Fitting a helical minibinder to a Spirosoma DUF3037 protein

This site on the DUF3037 domain-containing protein from Spirosoma poses a problem of mixed chemistry. Its strands and loops carry aromatic side chains among charged and polar ones, so a binder has to cover nonpolar surface while compensating any polar groups it takes out of water. All structures and binding effects described here come from prediction, and none has been measured.

Target sequence: MSSNYAGIQHILDDLDKNSFISQYDVLKYEHTTVKFQLRLQIKFIDQSVLFTNEYIGSTIRKYAFHWQQFDNQSIIRWDNAPHFPKLSSFPHHKHDYRQALEIVTDSVDISLVEVLTYIHNQLTNL

Starting binder, 84 residues: MSEEEKKRLKELVKKYRKILEKVVGPIPPENKKQVDKILAEFIEAGGTEEALENAAFLLSLKLDIDDDELYEKFKKAWKEFLEQ

Backbone model:
């Protein structure tokens, strides 16, 4: 799985193929010789929303994916901000808001495609 | 975390939220909880410039401002506050 996107069109084509996505907006797109950055807002058929910020520089990848309900109640945030050094997956982690208290747990170095696959599976299992 | 530490964290979050509001204006009520959580993460990460850059990256998910712009404006306002 490449962390370097081949350009925005490939990403948009993938979004267009996903029947669980009702609409999306590109909030920021930069692709230079030294960095890639993409911010999206993706709305799903259940009206939940995924906000994304993904940055790929020469030595690092930073990402944050925030999934929330239509009423703004948070579901899950995946990110790799280095704020939880005791996790075995450090710096990668996820915040699960579905319980009474927020739970921060191990996560993989997750891609947008993997997040979309997870959400797709959640929507089909409801 | 002790009750005293929780209270201190809440007070610092409130202080940093006010600094953020000088940069971005009033925070929409629907975003306040997540903004406060991200600010708490920034504080607990040590409140460094690197932690602030990471916080701006996360805050851009919920606020209508570019993350690079937010980082620079928040950093300036934050440093001015500390120098008082």
């Amino acid at each position: 799985m490449s962390s370097n996107y081949a350009g925005i069109q490939h990403i948009l084509d993938d979004l267009d193929k996903n029947s669980f996505i009702s609409q999306y907006d590109v909030l920021k797109y930069e692709h230079t010789t030294v960095k890639f950055q993409l911010r999206l807002q993706i709305k799903f058929i259940d009206q939940s929303v995924l906000f994304t910020n993904e940055y790929i520089g020469s030595t690092i990848r930073k990402y944050a994916f925030h999934w929330q309900q239509f009423d703004n109640q948070s579901i899950i945030r995946w990110d790799n901000a280095p704020h939880f050094p005791k996790l075995s997956s450090f710096p990668h982690h996820k915040h699960d808001y579905r319980q009474a208290l927020e739970i921060v747990t191990d996560s993989v170095d997750i891609s947008l495609v993997e997040v979309l696959t997870y959400i797709h599976n959640q929507l089909t299992n409801l | 975390m002790s009750e005293e530490e929780k209270k201190r964290l809440k007070e610092l979050v409130k202080k940093y939220r006010k600094i953020l509001e000088k940069v971005v204006g009033p925070i929409p009520p629907e975003n306040k909880k997540q903004v406060d959580k991200i600010l708490a993460e920034f504080i607990e990460a040590g409140g460094t410039e690197e932690a602030l850059e990471n916080a701006a990256f996360l805050l851009s998910l919920k606020l209508d401002i570019d993350d690079d712009e937010l980082y620079e404006k928040f950093k300036k306002a934050w440093k001015e506050f500390l120098e008082q």

Each round makes one or more replacements in the current lead, meaning the best binder so far.

Round 1 is E53D/F57E/K62L/I65Q. Binder F57, on helix 3, lies against target N53, E54, Y55, K62, Y63 and A64, and the binder's own K62 hydrogen-bonds to target Q68. Binder E53 and I65 only graze target K62 and R39, respectively. The mutant should bind far less avidly than the current lead. No reliable bound arrangement emerges. Putting a charge where the phenyl ring sat is a plausible cause, but the four replacements cannot be separated.

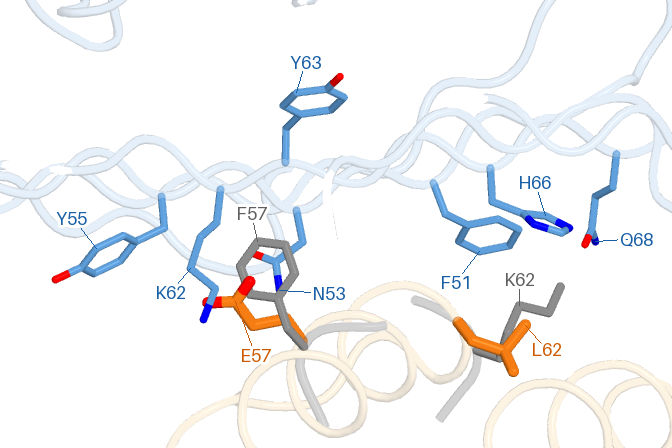
F57E and K62L laid onto the earlier pose near target F51, N53, Y55 and Q68, with old side chains gray, new ones orange and target residues blue. The close-ups each come from a single predicted structure, whose polar contacts are dashed; some don't hold up in repeat predictions, and the text doesn't count them.

Round 2 is D64N, at a binder loop position with no lasting target contact. It seems from the prediction that this variant binds about as strongly as the current lead. The asparagine finds no partner either, which probably explains why the charge is dispensable.

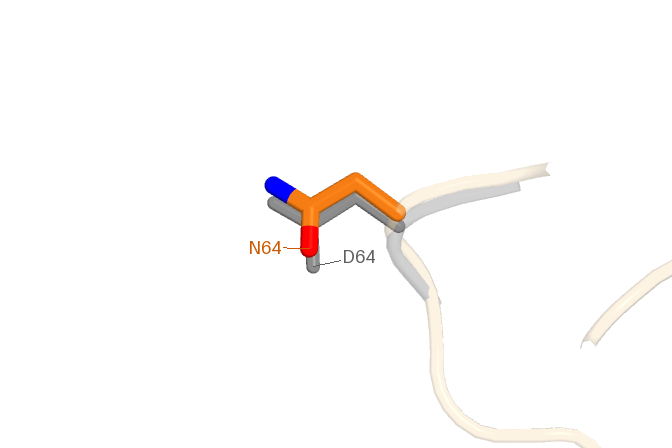
D64N, with no target residue near enough to draw.

Round 3 is E30Q on helix 2, where the glutamate rests against target N72. Predicted affinity after E30Q: essentially unchanged. Glutamine keeps the same contact, suggesting that it does not depend on a negative charge.

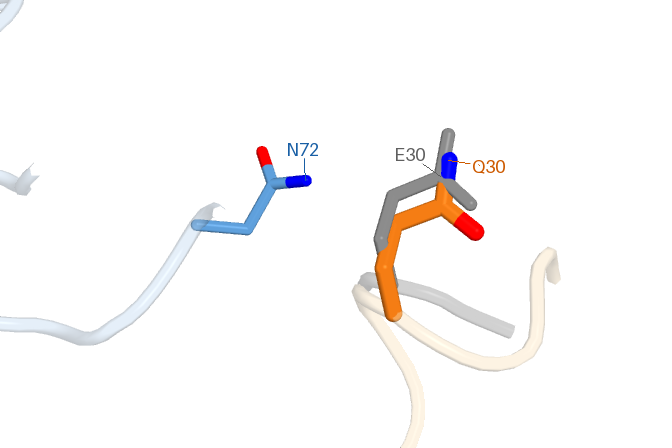
E30Q beside target N72.

Round 4 is F57A, removing the ring that spans target N53 to Y55 and K62 to A64. Bottom line on F57A: much poorer predicted binding. The binder no longer settles into a credible pose. This single replacement isolates position 57, and the likely explanation is that a methyl group cannot cover the strand surface that a phenyl ring does.

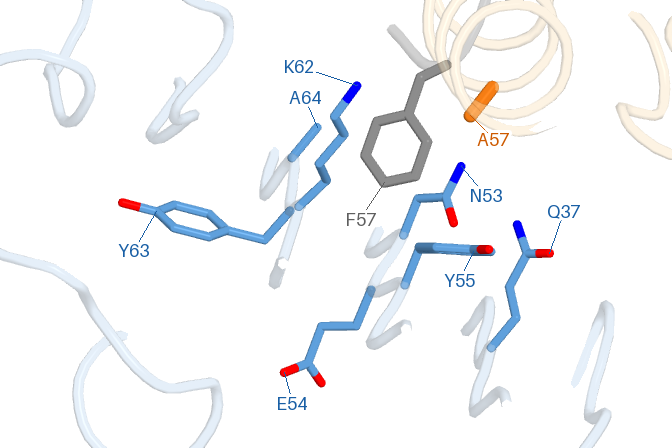
F57A with target N53, E54, Y55, K62, Y63 and A64.

Round 5 is E30T/Q34S/I38W/F57M. Besides the E30 and F57 contacts already described, binder I38 brushes target R77, while binder Q34 leans on target H66 and Y97 and hydrogen-bonds to S74, R77 and Y97. The computed result for binding is a large loss relative to the current lead. The complex is too uncertain to show new contacts. Flexible methionine may be a poor substitute for a flat ring, though the helix 2 changes could also be responsible.

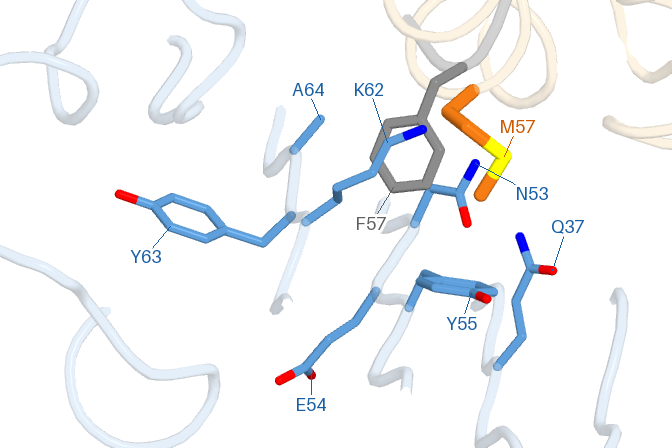
F57M laid onto the earlier pose, with target N53, Y55, Y63 and A64.

Round 6 is I38M/E50K/S60G/D68S. Binder S60 hydrogen-bonds to target N53 and, through the backbone, R39, and binder D68 forms a salt bridge with target K28. Binder I38 makes only its glancing contact, and E50 has no steady partner. Relative to the current lead, this set is predicted to strongly disfavor complex formation. No dependable pose results. Lost polar contacts and a helix loosened by glycine are both possible contributors.

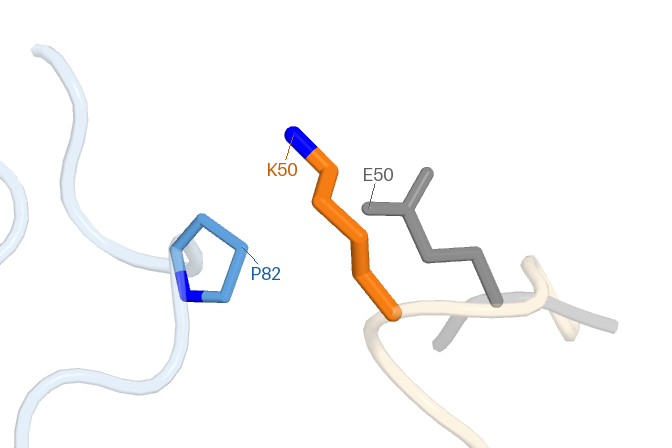
E50K laid onto the earlier pose, near target P82.

Round 7 is L63F, at a binder loop residue that just reaches target R39. The mutant should bind less avidly than the current lead. Phenylalanine engages that arginine no better. Binder L58 gains contact with target R77, but binder Q34 and D67 lose hydrogen bonds to target R77 and N53, respectively, so the extra bulk may shift how the binder sits.

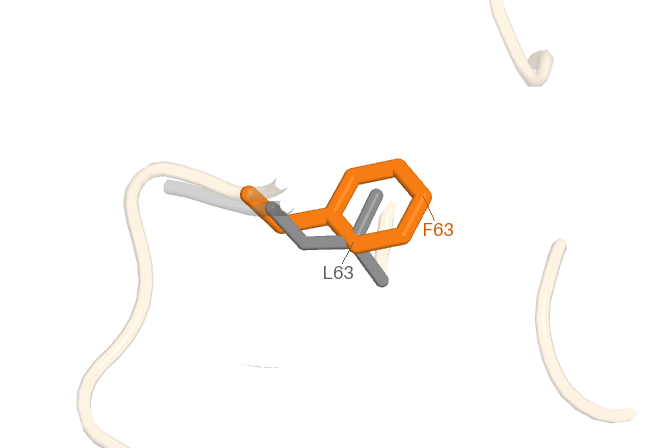
L63F, with no target residue within drawing distance.

Round 8 is L61Q on helix 3, where the leucine nestles against target F51, T52, N53 and A64. It seems from the model that this variant binds far less strongly than the current lead. Of those partners, glutamine keeps only F51. Binder Q34 also loses hydrogen bonds to target R77 and Y97, although binder E53 gains a salt bridge to target K62. A polar amide is probably ill suited to this largely nonpolar patch.

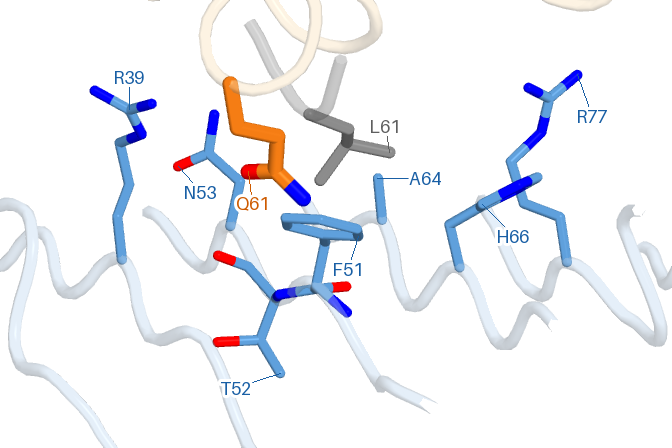
L61Q among target F51, T52, N53 and A64.

Round 9 is K62F, replacing the binder lysine that hydrogen-bonds to target Q68. Predicted affinity after K62F: improved. The new ring lies against target H66. Meanwhile, binder E41 trades its contacts with target R77 and F84 for a hydrogen bond to H83. Packing a ring on histidine plausibly repays more than a hydrogen bond from a flexible lysine. This variant becomes the current lead.

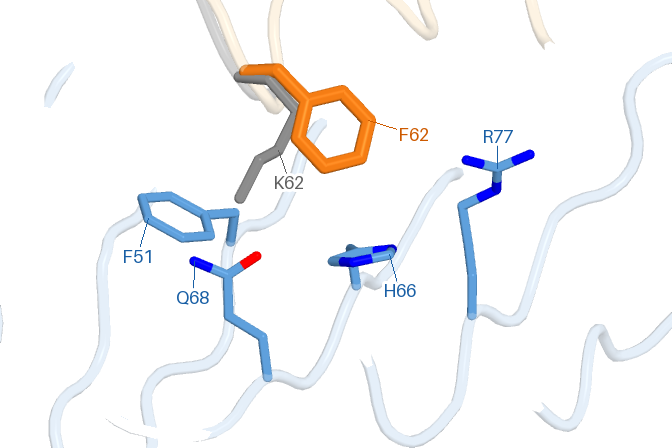
K62F with target F51, H66, Q68 and R77.

Round 10 is K6R/Q34N/A51L/N54G. Binder K6 and A51 have no steady partners, binder Q34 contacts target H66, S74, R77 and Y97, and binder N54 skims target K62, P82 and H83. Bottom line on this set: improved predicted binding. Binder L51 now covers target P82 and H83 and makes a backbone hydrogen bond to H83, while binder N34 hydrogen-bonds to target Q68 and S74. Binder R6 stays clear, G54 hardly touches the target, and E41 returns from target H83 to R77 and F84. The added loop coverage is an appealing explanation, but no replacement is tested alone. All four join K62F in the current lead.

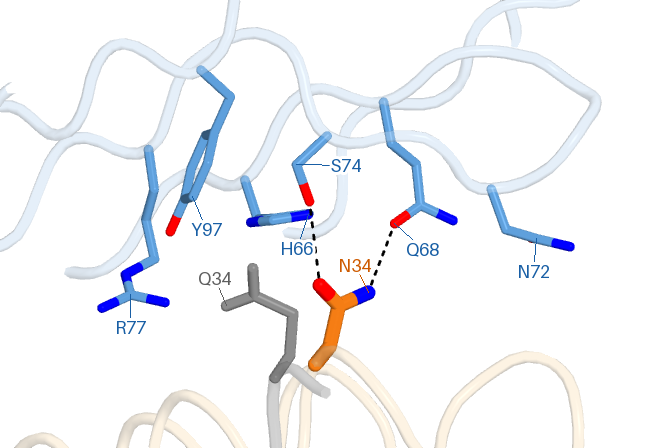
Q34N with target H66, Q68, S74, R77 and Y97.

Round 11 is E30D/E41L/F57Y/S60N. Binder E30 now only brushes target N72, and binder E41 pairs with target R77 and touches F84. Binder F57 covers its strand patch, and S60 bonds to target R39 and N53. For binding, the prediction is a large loss relative to the current lead. The binder cannot be placed with confidence. The lost salt bridge, the added ring hydroxyl or crowding at position 60 could each contribute.

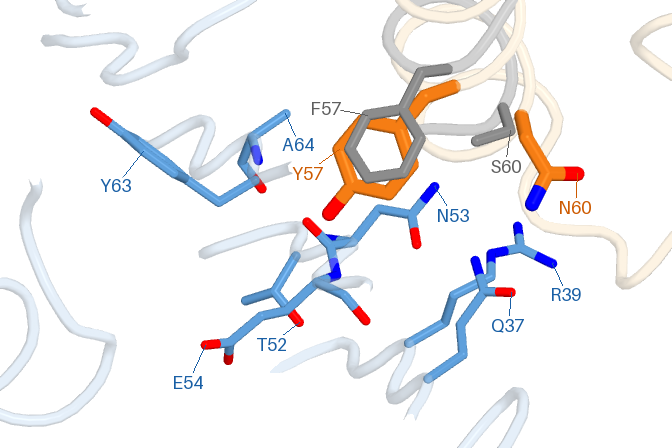
F57Y and S60N laid onto the earlier pose, near target Q37, R39, N53 and Y63.

Round 12 is A45Q/L61V/D66Y/D68W. Binder A45 touches target H83, binder L61 sits on target F51, T52 and A64, and binder D66 forms salt bridges with target K28 and R39. Binder D68 has no steady partner in this lead. In the model, these replacements seem to strongly disfavor complex formation. There is no trustworthy pose to inspect. Valine's shorter reach and the removal of acids near basic target residues are reasonable suspects.

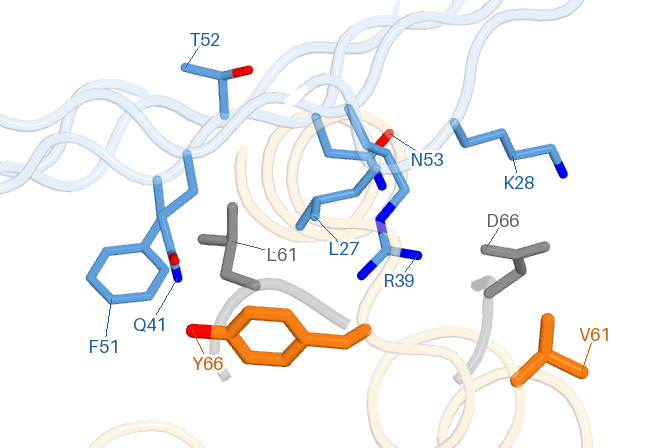
L61V and D66Y laid onto the earlier pose, near target K28, R39, F51 and T52.

Round 13 is L61M, again changing the leucine on target F51, T52 and A64. The mutant should bind much as the current lead does. Methionine keeps those partners and reaches target H66, while binder D67 loses its hydrogen bond to target N53. Since similarly sized glutamine fares badly here, nonpolar character appears to be what matters. Leucine stays.

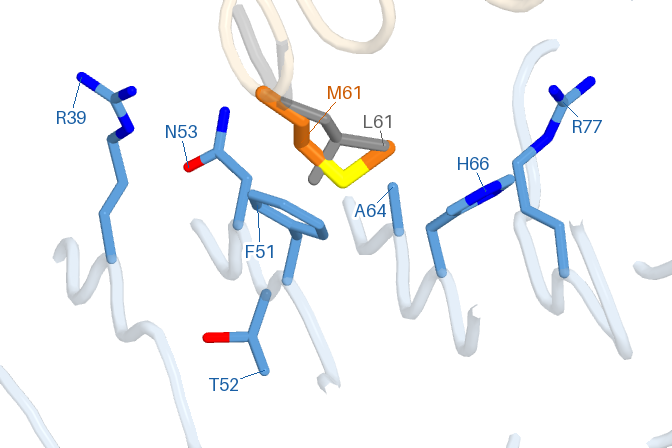
L61M among target F51, T52, A64 and H66.

Round 14 is I65M, at a binder loop residue that grazes target R39. It seems that this variant binds, as modelled, about as strongly as the current lead. Methionine makes the same marginal contact, so there is probably little to gain or lose by the swap.

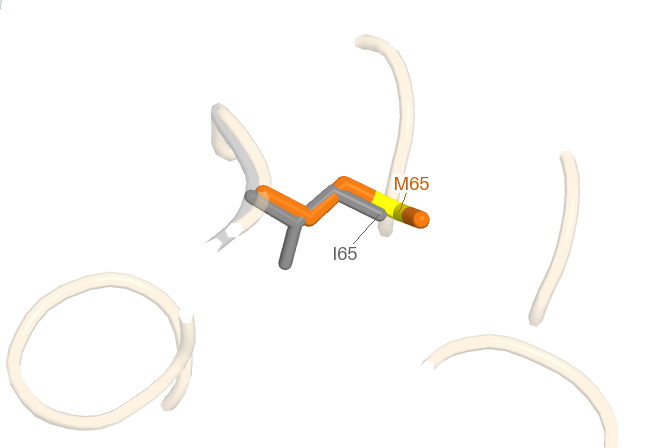
I65M, with no target residue close enough to show.

Round 15 is F62Y, adding a hydroxyl to the binder ring on target H66. Expected affinity after F62Y: about the same. Tyrosine keeps the packing and adds a hydrogen bond to that histidine. Elsewhere, target R39 exchanges binder D66 for I65 and D67, and binder L51 loses its bond to target H83. The gains and losses may cancel, and phenylalanine is retained.

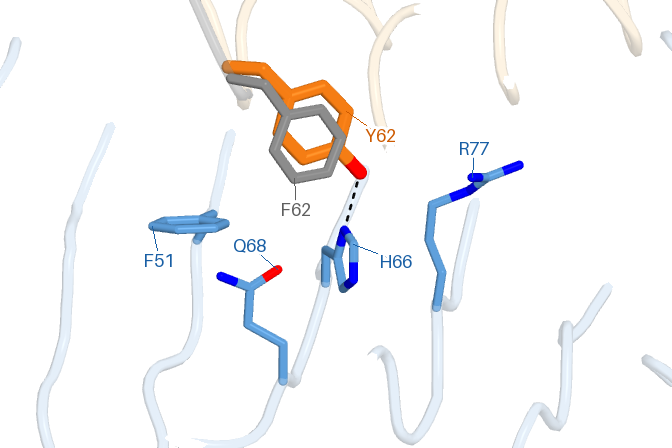
F62Y with target F51, H66, Q68 and R77.

Round 16 is A55Y on helix 3, where the alanine scarcely reaches target H83. Bottom line on A55Y: much poorer computed binding. Tyrosine does press against that histidine, but binder E41, A45 and L51 lose their packing on target F84, H83 and P82, respectively. The large ring probably wedges this target loop away from its other partners.

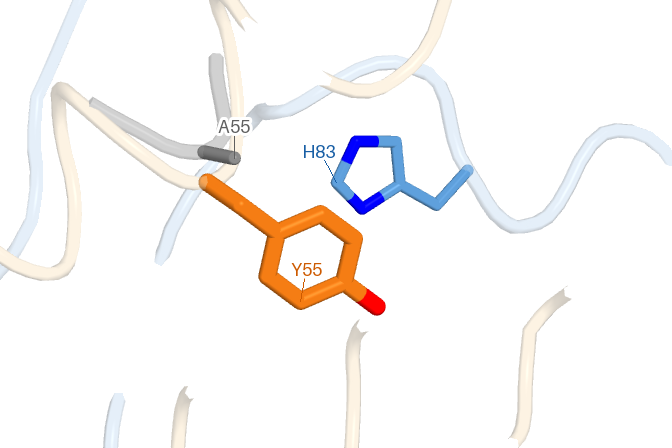
A55Y beside target H83.

Round 17 is I38W/E41S/F62S/D66W. Binder I38 and E41 meet target R77, the first lightly and the second through a salt bridge. Binder F62 rests on target H66, and binder D66 pairs with target K28 and R39. The modelled result for binding is a large loss relative to the current lead. No convincing complex forms. Removing a packed ring and salt bridges while adding two bulky indoles offers several possible causes.

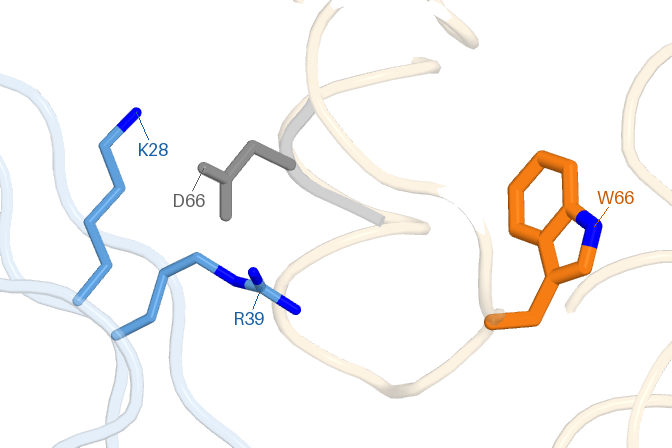
D66W laid onto the earlier pose, near target K28 and R39.

Round 18 is A45D on helix 2, where the alanine's methyl group meets target H83. Relative to the current lead, A45D is predicted to strongly disfavor complex formation. Aspartate hydrogen-bonds to the histidine, but binder L51 loses its own bond there, and binder E41 and D66 lose packing on target F84 and K28. New contacts elsewhere, such as binder L58 on target R77, evidently do not compensate. Partly burying a carboxylate may cost more than its hydrogen bond returns.

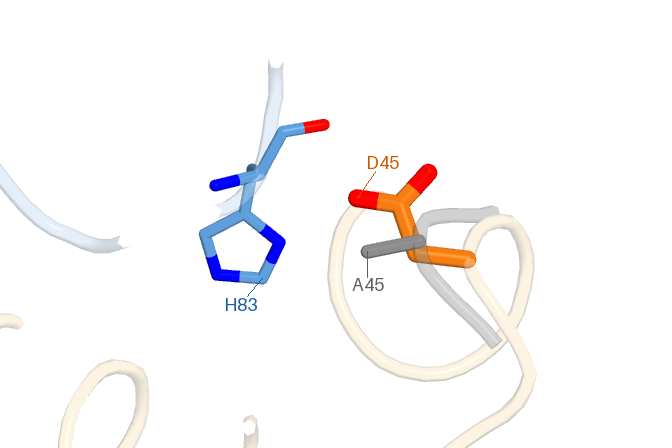
A45D beside target H83.

The best design overall is the round 10 lead, K6R/Q34N/A51L/N54G/K62F. It is predicted to bind far better than the starting design, and its interface is modelled with confidence.

Final sequence: MSEEERKRLKELVKKYRKILEKVVGPIPPENKKNVDKILAEFIEAGGTEELLEGAAFLLSLFLDIDDDELYEKFKKAWKEFLEQ

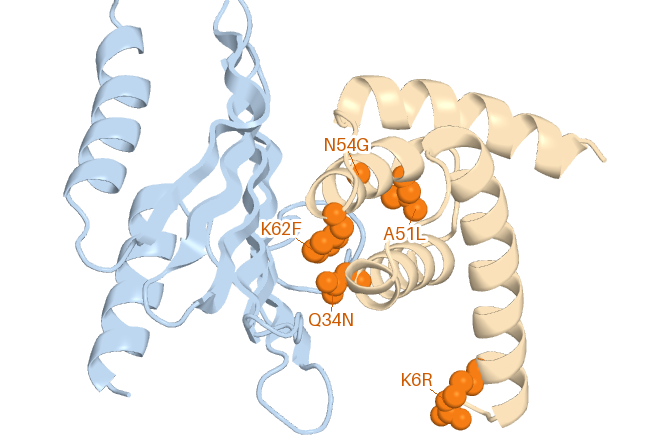
The whole final complex, with the target pale blue, the binder pale orange and side chains that differ from the start as orange spheres.

The predictions favor a binder that lays a nonpolar helix 3 across the target's strands. That means phenylalanine at binder position 57 over target Y55, Y63 and their neighbors, leucine or methionine at 61 against target F51, T52 and A64, and phenylalanine or tyrosine at 62 on target H66. At the target's P82 and H83, the favored design combines binder L51, whose benefit is seen only as part of a group, with small alanines at 45 and 55.

Around this center it keeps polar partners, none tested singly. Binder N34 bonds to target Q68 and S74, and binder S60 and D67 to target N53. Salt bridges join binder K37 to target E102, binder E41 to target R77, binder E53 to target K62, and binder D66 to target K28 and R39. Conservative replacements at binder positions 30, 64 and 65 make little predicted difference. The models argue against removing the ring at 57, placing a polar amide at 61, adding aromatic bulk at 55 or 63, or putting an acid at 45, even where the new side chain gains a contact of its own.